Target, a DUF2384 domain-containing protein from Gammaproteobacteria: MTAMAKIVDLERAREHRELCQLVLGILRDWEVRDADQARLLGLEGMTARRWRRIRSGQEMLPEDEKTLVRIHLILSIYRQLRLHYPRSQAAADAYATAPLRSFGGRTPVEVMLEDGEAGMRALLEHLQGSGPWG

Starting design, a 72-residue minibinder: KTKKEKEEEKEKDKDKYDDRNREFLESLDIFLQSFDFAFYIYKSNGYSPEAFKELLPIFYKAFRAFLRRLRA

The predicted pose of the binder on its target:
């Protein structure tokens, strides 16, 4: 391995670490229980030991397609919440645990955990459909 | 501090957060658009594992730009 290739690998590892920290921070802000965080990311088969290493920063989230799709959906929903509550981070975060009539009284976190990607996409569409009408 | 002064400080803090929040969300939107584009290319190449691996550097380049905007 050349010195240049090793430098690129180290930079990508740092960037991935920061992405992991951002995503895990969002899940903590949404009050997702530790036992549910892996499931929300589509990592249901992951051992408790490996998950503890990821949560502590000793290991990073997988760079596979399924995980990156979940990360994209989580970040998209997070952006929509902060758009809807631009003056209060607490209000934006609290929405994630507030029951929604449109989803039968389930909270956004419950929708994401129970319905997976389909639930995340439905939630995102709901949030985007709340836009202003001219 | 009087009641009025506490309320003015609280409103000033909300304005400061609103400005930071807007900047954060603009940067995040740019990153998510790049993320969408990378996945669109991946899909157009039949979801091959090779195409996915070739997209990762592009994805992290976009994320690096996002991080720079947050720190600027």
């Amino acid at each position: 391995m050349t010195a240049m290739a090793k430098i690129v690998d180290l930079e990508r590892a740092r960037e991935h670490r920061e992405l992991c920290q951002l995503v895990l921070g969002i899940l903590r802000d949404w009050e997702v229980r530790d036992a549910d965080q892996a499931r929300l990311l589509g990592l249901e088969g992951m051992t408790a030991r490996r998950w503890r290493r990821i949560r502590s920063g000793q290991e990073m989230l997988p760079e596979d397609e399924k995980t990156l799709v979940r990360i994209h959906l989580i970040l998209s929903i997070y952006r929509q919440l902060r758009l809807h509550y631009p003056r209060s981070q607490a209000a934006a975060d609290a929405y994630a645990t507030a029951p929604l009539r449109s989803f039968g009284g389930r909270t956004p976190v419950e929708v994401m955990l129970e319905d997976g990607e389909a639930g995340m996409r439905a939630l995102l569409e709901h949030l985007q459909g709340s836009g202003p009408w001219g | 501090k009087t009641k009025k002064e506490k309320e003015e400080e609280k409103e000033k803090d909300k304005d400061k957060y609103d400005d930071r929040n807007r900047e954060f969300l603009e940067s995040l939107d740019i990153f998510l658009q790049s993320f969408d584009f990378a996945f669109y290319i991946y899909k157009s190449n039949g979801y091959s594992p090779e195409a996915f691996k070739e997209l990762l550097p592009i994805f992290y380049k976009a994320f690096r730009a996002f991080l720079r905007r947050l720190r600027a």

The site was mostly helical. Target Leu19, Leu68, Val69, His72 and Leu75 formed a largely nonpolar center, between an acidic flank (Glu15, Glu18, Glu63, Glu65) and a basic one (Arg79, Arg82, Arg87). The binder laid two helices across it. All structures and effects on binding described here were computed, and none was tested experimentally.

Each trial was compared with the parent sequence, the best design up to that point. Trial 1 was Y17Q+R64E. Binder Tyr17 lay along the target loop from Pro86 to Gln89, and binder Arg64 formed a salt bridge with target Glu15. By the model's reckoning, the variant bound about as well as the parent sequence, which was kept. Gln17 left the loop and Glu64 put a like charge beside target Glu15, so neither original contact seemed essential.

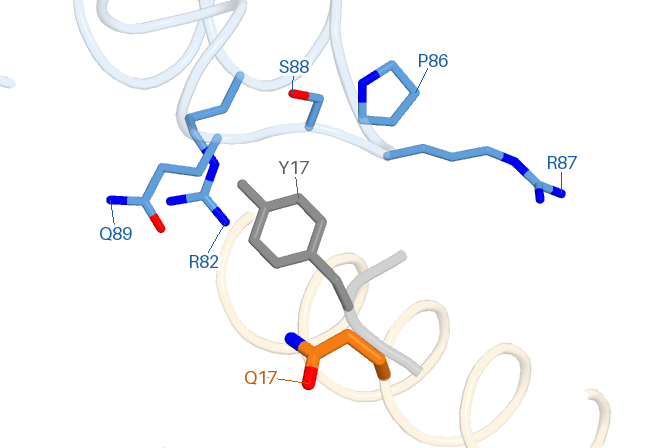
Y17Q beside target Arg82 and Pro86 to Gln89, with the old side chain gray, the new one orange and target residues blue. Here and below, any dashes link polar atoms that lie close in one sampled model; a bond that most other predictions lack is treated as absent in the text.

Trial 2 was F31W+F52M. Binder Phe31 grazed target Leu75, while Phe52 covered target Glu63, Asp64, Glu65 and Leu68. The predicted effect on binding was strongly unfavorable. Trp31 reached target Leu19 and Leu75, and Met52 retained only Glu65. The bulky indole may have crowded the center, though neither mutation was tried alone.

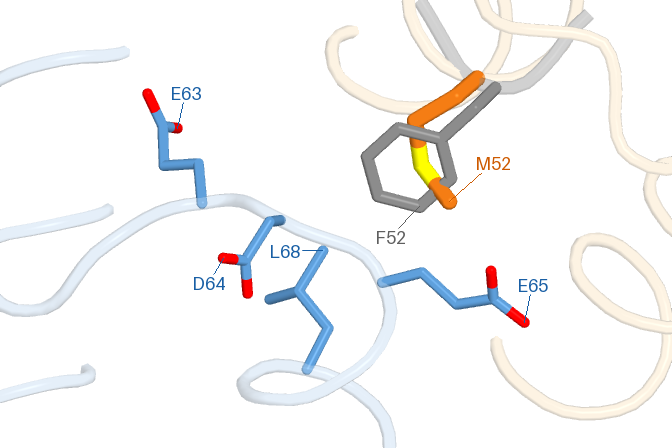
F52M with target Glu63, Asp64, Glu65 and Leu68.

Trial 3, F24L+L25E, changed binder Phe24, which rested against target Tyr78 and Arg82, and Leu25, which met target Arg79, Arg82 and Leu83. The variant was expected to grip far more loosely than the parent sequence. Leu24 only brushed Arg82, while Glu25 paired with Arg79 and still touched Leu83. Arginine stems offer nonpolar surface, and a new salt bridge apparently could not replace the packing lost there and at Tyr78.

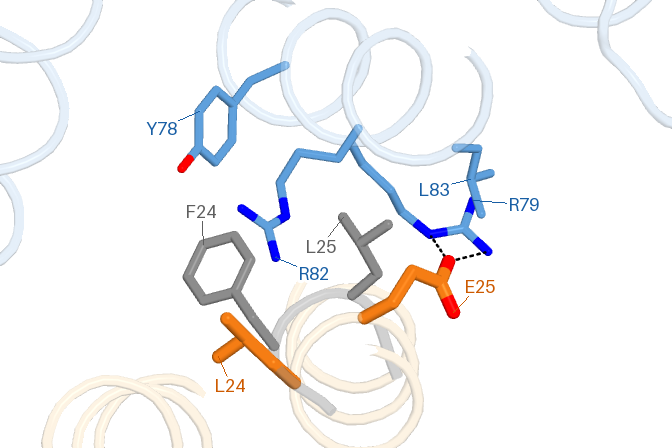
F24L+L25E with target Tyr78, Arg79, Arg82 and Leu83.

Trial 4 was L32S+L56D. Binder Leu32 sat on target His72 and Leu75, and Leu56 lightly touched target Arg12, Glu63 and Leu68. Computed binding came out much weaker than for the parent sequence. Ser32 scarcely reached the target, and Asp56 gained a salt bridge to target Arg12 but lay close to Glu63. A gap in the central packing and charge repulsion were both plausible causes.

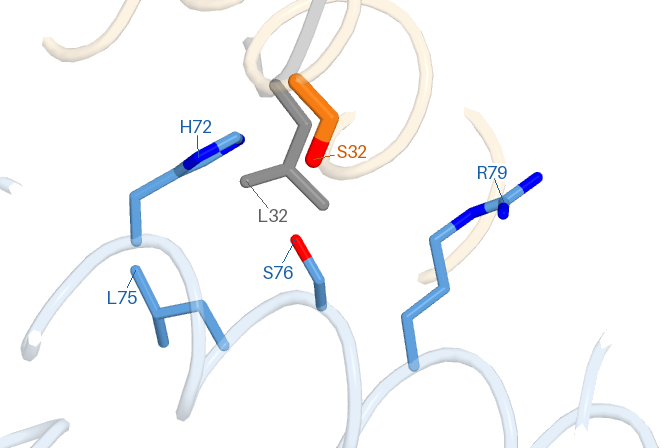
L32S with target His72, Leu75, Ser76 and Arg79.

In trial 5, Y42L+L67N replaced a binder tyrosine hydrogen-bonded to target Glu65 and a leucine lying against target Glu18. The modeled complex appeared less stable than that of the parent sequence. Leu42 made no lasting contact, and Asn67 traded packing for a hydrogen bond to Glu18. Reduced coverage of these glutamates may have outweighed that bond.

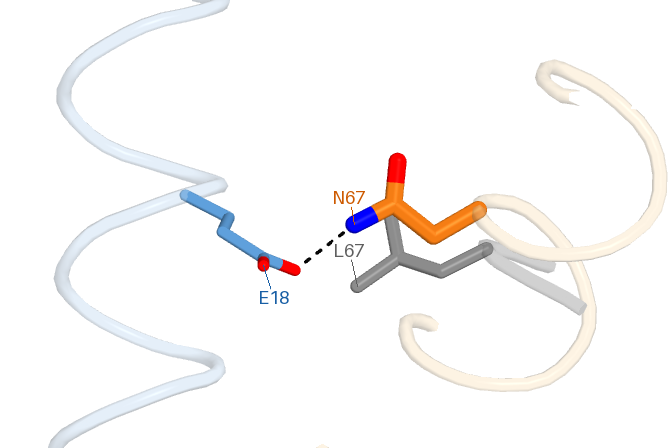
L67N with target Glu18.

Trial 6 was N21S+F63Y. Binder Asn21 hydrogen-bonded to the side chain and backbone of target Arg82, and Phe63 contacted target Glu15, Glu18 and Leu19. The model rated the variant a weaker binder than the parent sequence. Ser21 kept only the side-chain bond, while Tyr63 bonded to the Leu19 backbone and lost Glu18. Either the reduced hold on Arg82 or the cost of burying a hydroxyl could have been responsible.

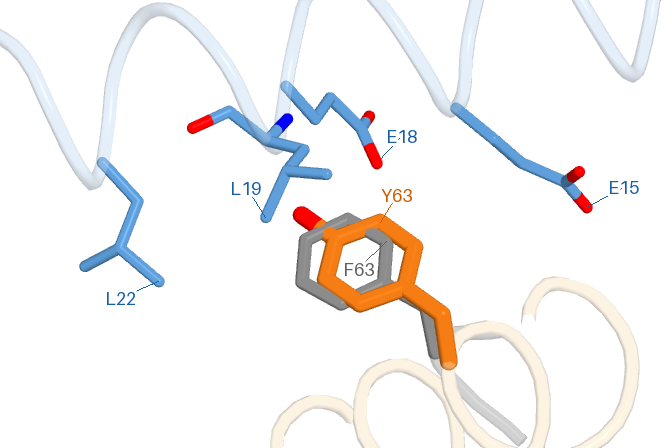
F63Y with target Glu15, Glu18, Leu19 and Leu22.

Trial 7, K14V+F66I, changed binder residues in glancing contact with target Arg87 and Leu22, respectively. For binding to the target, the pair was predicted to be unfavorable. Val14 still grazed Arg87, Ile66 lost contact, and binder Glu11 and Asp15 lost their salt bridges to Arg87. Beta-branched side chains suit helices poorly, which may have mattered more than the contacts.

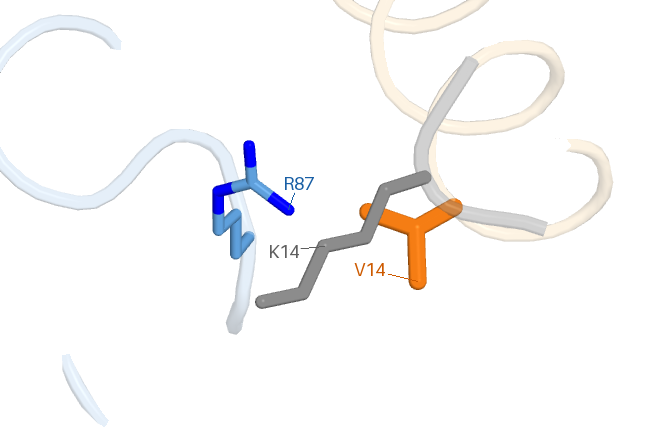
K14V near target Arg87, with the old binder laid onto the new pose.

Trial 8 was F52Q+L56A. Binder Phe52 spanned target Glu63 to Glu65 and Leu68, with Leu56 at the fringe of that patch. With both replaced, the binder was expected to grip about as tightly as the parent sequence, which was kept. Gln52 had no stable contact and Ala56 remained marginal, but binder Phe39 and Leu55 picked up target Glu65. Neighbors could apparently compensate for the missing ring.

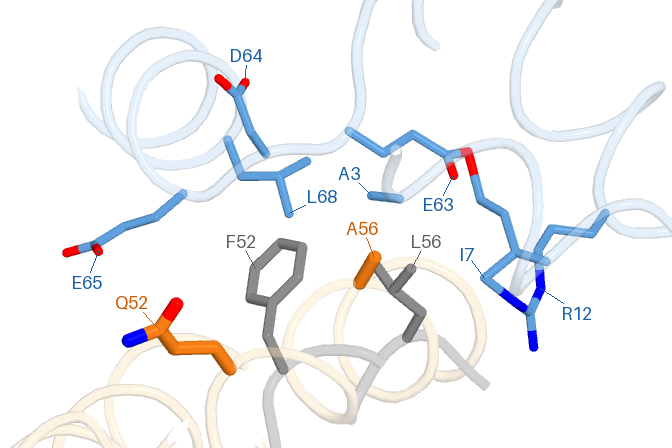
F52Q+L56A with target Arg12, Glu63, Asp64, Glu65 and Leu68.

Trial 9 was Y17L+Y60S. Binder Tyr17 held the target's Arg87 loop, while Tyr60 lay against target Arg12, Glu15 and His16 and hydrogen-bonded to His16 and Glu63. Predicted binding came out weaker than for the parent sequence. Leu17 left the loop and Ser60 only skimmed Glu15. Contact thinned at both ends of the site, although that need not have been the cause.

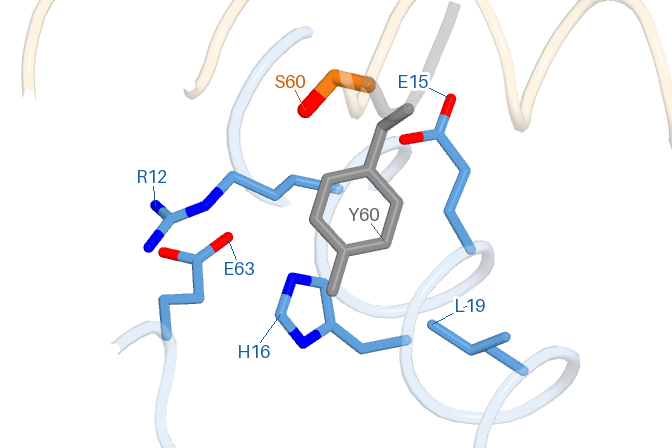
Y60S with target Arg12, Glu15, His16, Leu19 and Glu63.

Trial 10, D18L+N21Q, changed binder Asp18, salt-bridged to target Arg87, and Asn21, bonded to target Arg82. The modeled complex appeared about as stable as that of the parent sequence, and the pair was not adopted. Leu18 still leaned on Arg87, and Gln21 kept a hydrogen bond to Arg82. The lost salt bridge was probably worth little, as is common where water competes for the charges.

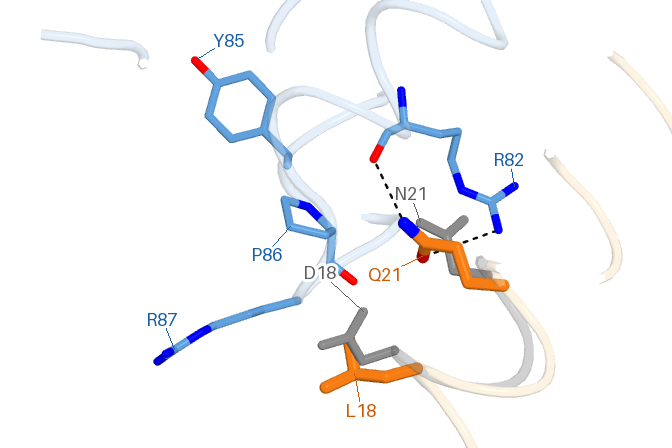
D18L+N21Q with target Arg82, Tyr85, Pro86 and Arg87.

Trial 11 was L28A+Y42F. Binder Leu28 rested on target Arg79, and Tyr42 both covered and hydrogen-bonded to target Glu65. By the model's reckoning, this was a far weaker binder than the parent sequence. Both new residues kept their partners, but Ala28 offered less surface and Phe42 lacked the bonding hydroxyl. Trial 5 had also lost that bond, suggesting that it mattered, though neither trial isolated it.

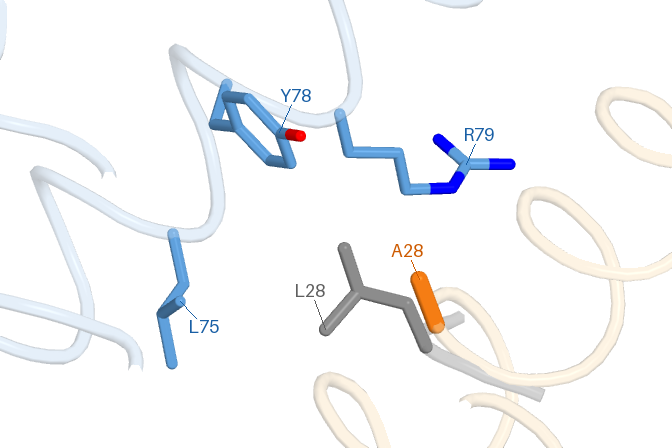
L28A with target Leu75, Tyr78 and Arg79.

Trial 12, Y17E+Y60V, replaced the binder tyrosines at the target's Arg87 loop and His16 patch. The predicted effect on binding was strongly unfavorable. Glu17 made no lasting contact, Val60 just reached target Glu15, and binder Glu11 and Asp15 lost their bridges to Arg87. The contacts resembled those of trial 9 and did not explain the larger drop, though another acid on an already acidic stretch of the binder may have contributed.

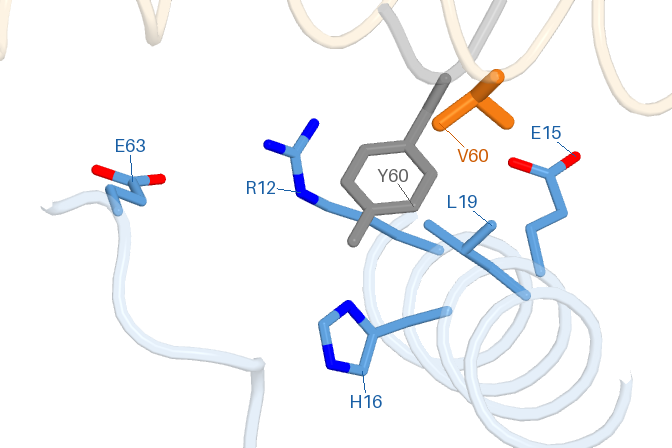
Y60V with target Arg12, Glu15, His16, Leu19 and Glu63.

Trial 13 was D18W+F52N. Binder Asp18 paired with target Arg87, and Phe52 covered the patch around target Glu65. The variant was expected to hold the target more loosely than the parent sequence did. Trp18 moved to target Pro86, Asn52 lost contact, and binder Asn21 no longer lay against target Arg82. Both positions had tolerated other mutations, so tryptophan's bulk or asparagine's low helix propensity was a plausible cause.

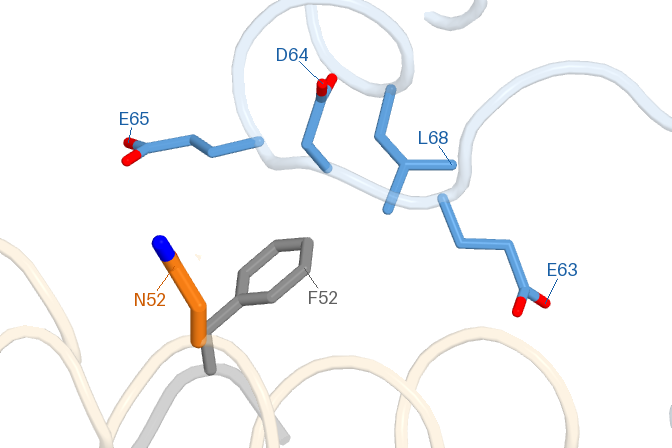
F52N with target Glu63, Asp64, Glu65 and Leu68.

Trial 14 was K10R+P57F. Neither binder Lys10 nor Pro57 consistently touched the target. Computed binding came out stronger than for the parent sequence, and this variant became the new parent. Arg10 and Phe57 also stayed off the target, while the backbone of binder Leu32 gained a hydrogen bond to target His72. That bond had appeared in rejected variants too, so the contacts gave no clear explanation. Removing a proline may have steadied the second helix, but the two mutations were not separated.

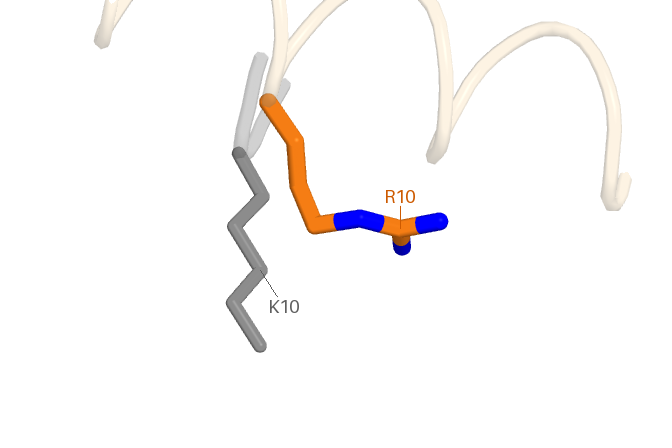
K10R, with no target residue near enough to draw.

Trial 15, D15S+Y60I, changed binder Asp15, salt-bridged to target Arg87, and Tyr60, hydrogen-bonded to target His16 and Glu63. The modeled complex appeared about as stable as that of the parent sequence, which was kept. Ser15 lost contact and Ile60 touched only lightly, while binder Phe52 and Leu56 closed on target Glu63. The tyrosine's hydrogen bonds therefore seemed dispensable in this background.

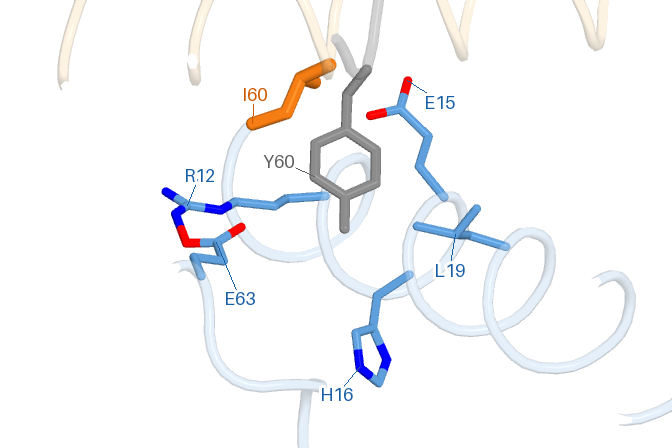
Y60I with target Arg12, Glu15, His16, Leu19 and Glu63.

Trial 16 was Y17F+Y60V. Binder Tyr17 ran along the target loop and bonded to the Gln89 backbone, and Tyr60 contacted target Arg12, Glu15, His16 and Glu63. The model rated the variant a stronger binder than the parent sequence, and both mutations were carried forward. Phe17 had no lasting contact, Val60 settled against target Arg12, and binder Leu56 met target Glu63. These contacts did not readily explain the gain. Y60V had also been part of the large loss in trial 12, so its effect was probably outweighed or altered by the residue at position 17, the K10R+P57F background, or both.

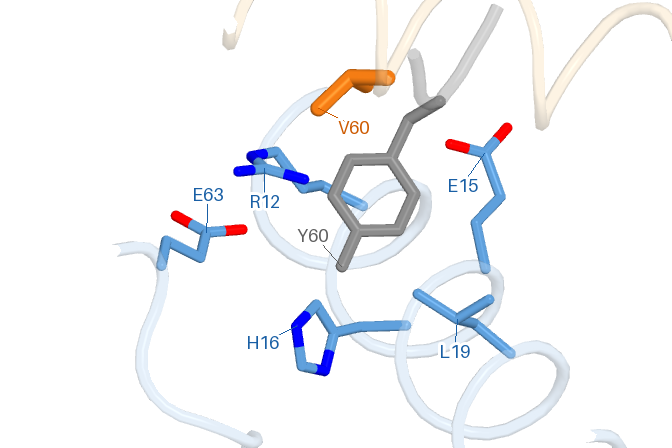
Y60V with target Arg12, Glu15, His16, Leu19 and Glu63.

Trial 17 was F35L+K53A. Binder Phe35 lay across target Leu68, Val69 and His72, whereas Lys53 had no regular partner on the target. The predicted effect on binding was unfavorable, and the parent sequence stood. Leu35 retained only His72 and Ala53 stayed clear, while binder Phe39 picked up target Leu68 and His72. The likeliest reading was that leucine covered too little of the nonpolar center, although K53A could have contributed.

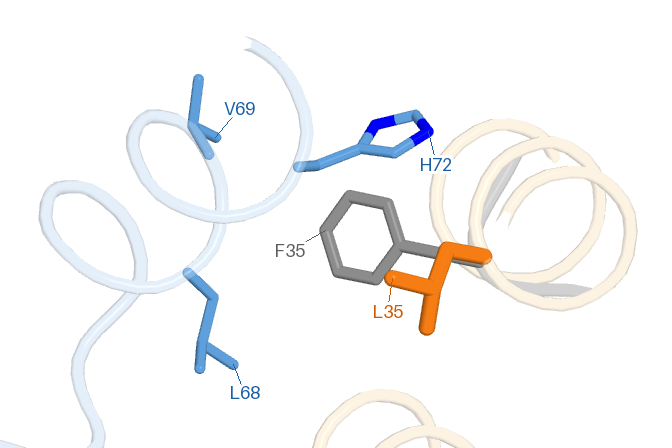
F35L with target Leu68, Val69 and His72.

The best design overall carried K10R+Y17F+P57F+Y60V and was predicted to bind far more strongly than the starting design: KTKKEKEEEREKDKDKFDDRNREFLESLDIFLQSFDFAFYIYKSNGYSPEAFKELLFIFVKAFRAFLRRLRA

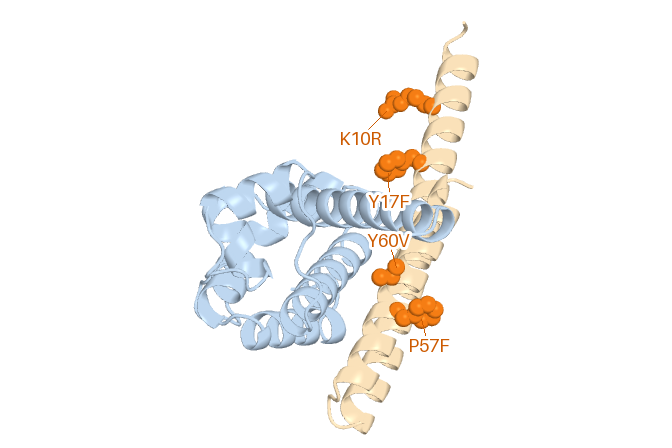
The final complex, with the target pale blue, the binder pale orange and side chains that differ from the start as orange spheres.

For this target, the predictions favored large nonpolar side chains along the binder's first helix. Binder Leu32 and Phe35 covered the center around target Leu68, Val69, His72 and Leu75, while binder Phe24, Leu25 and Leu28 extended the packing over target Tyr78, Arg79 and Arg82. On the second helix, Phe59, Phe63 and Leu67 covered target Leu19 and its neighbors. Among the polar contacts, a tyrosine at binder position 42, able to hydrogen-bond to target Glu65, had the most support. Binder Asp29, Asp36 and Arg71 paired with target Arg79, His72 and Glu18, respectively, but were never varied.

Binder positions 15, 17, 18, 21, 52, 56, 60 and 64 accepted some substitutions, and the best prediction combined Phe17 and Val60 with Arg10 and with phenylalanine in place of Pro57. Because all mutations came in pairs, preferences at single positions remained inferences. On that basis, the predictions argued against shrinking the central hydrophobic residues, exchanging them for polar ones even to gain a salt bridge or hydrogen bond, adding tryptophan at binder position 18 or 31, and placing an acid at 17, 25 or 56.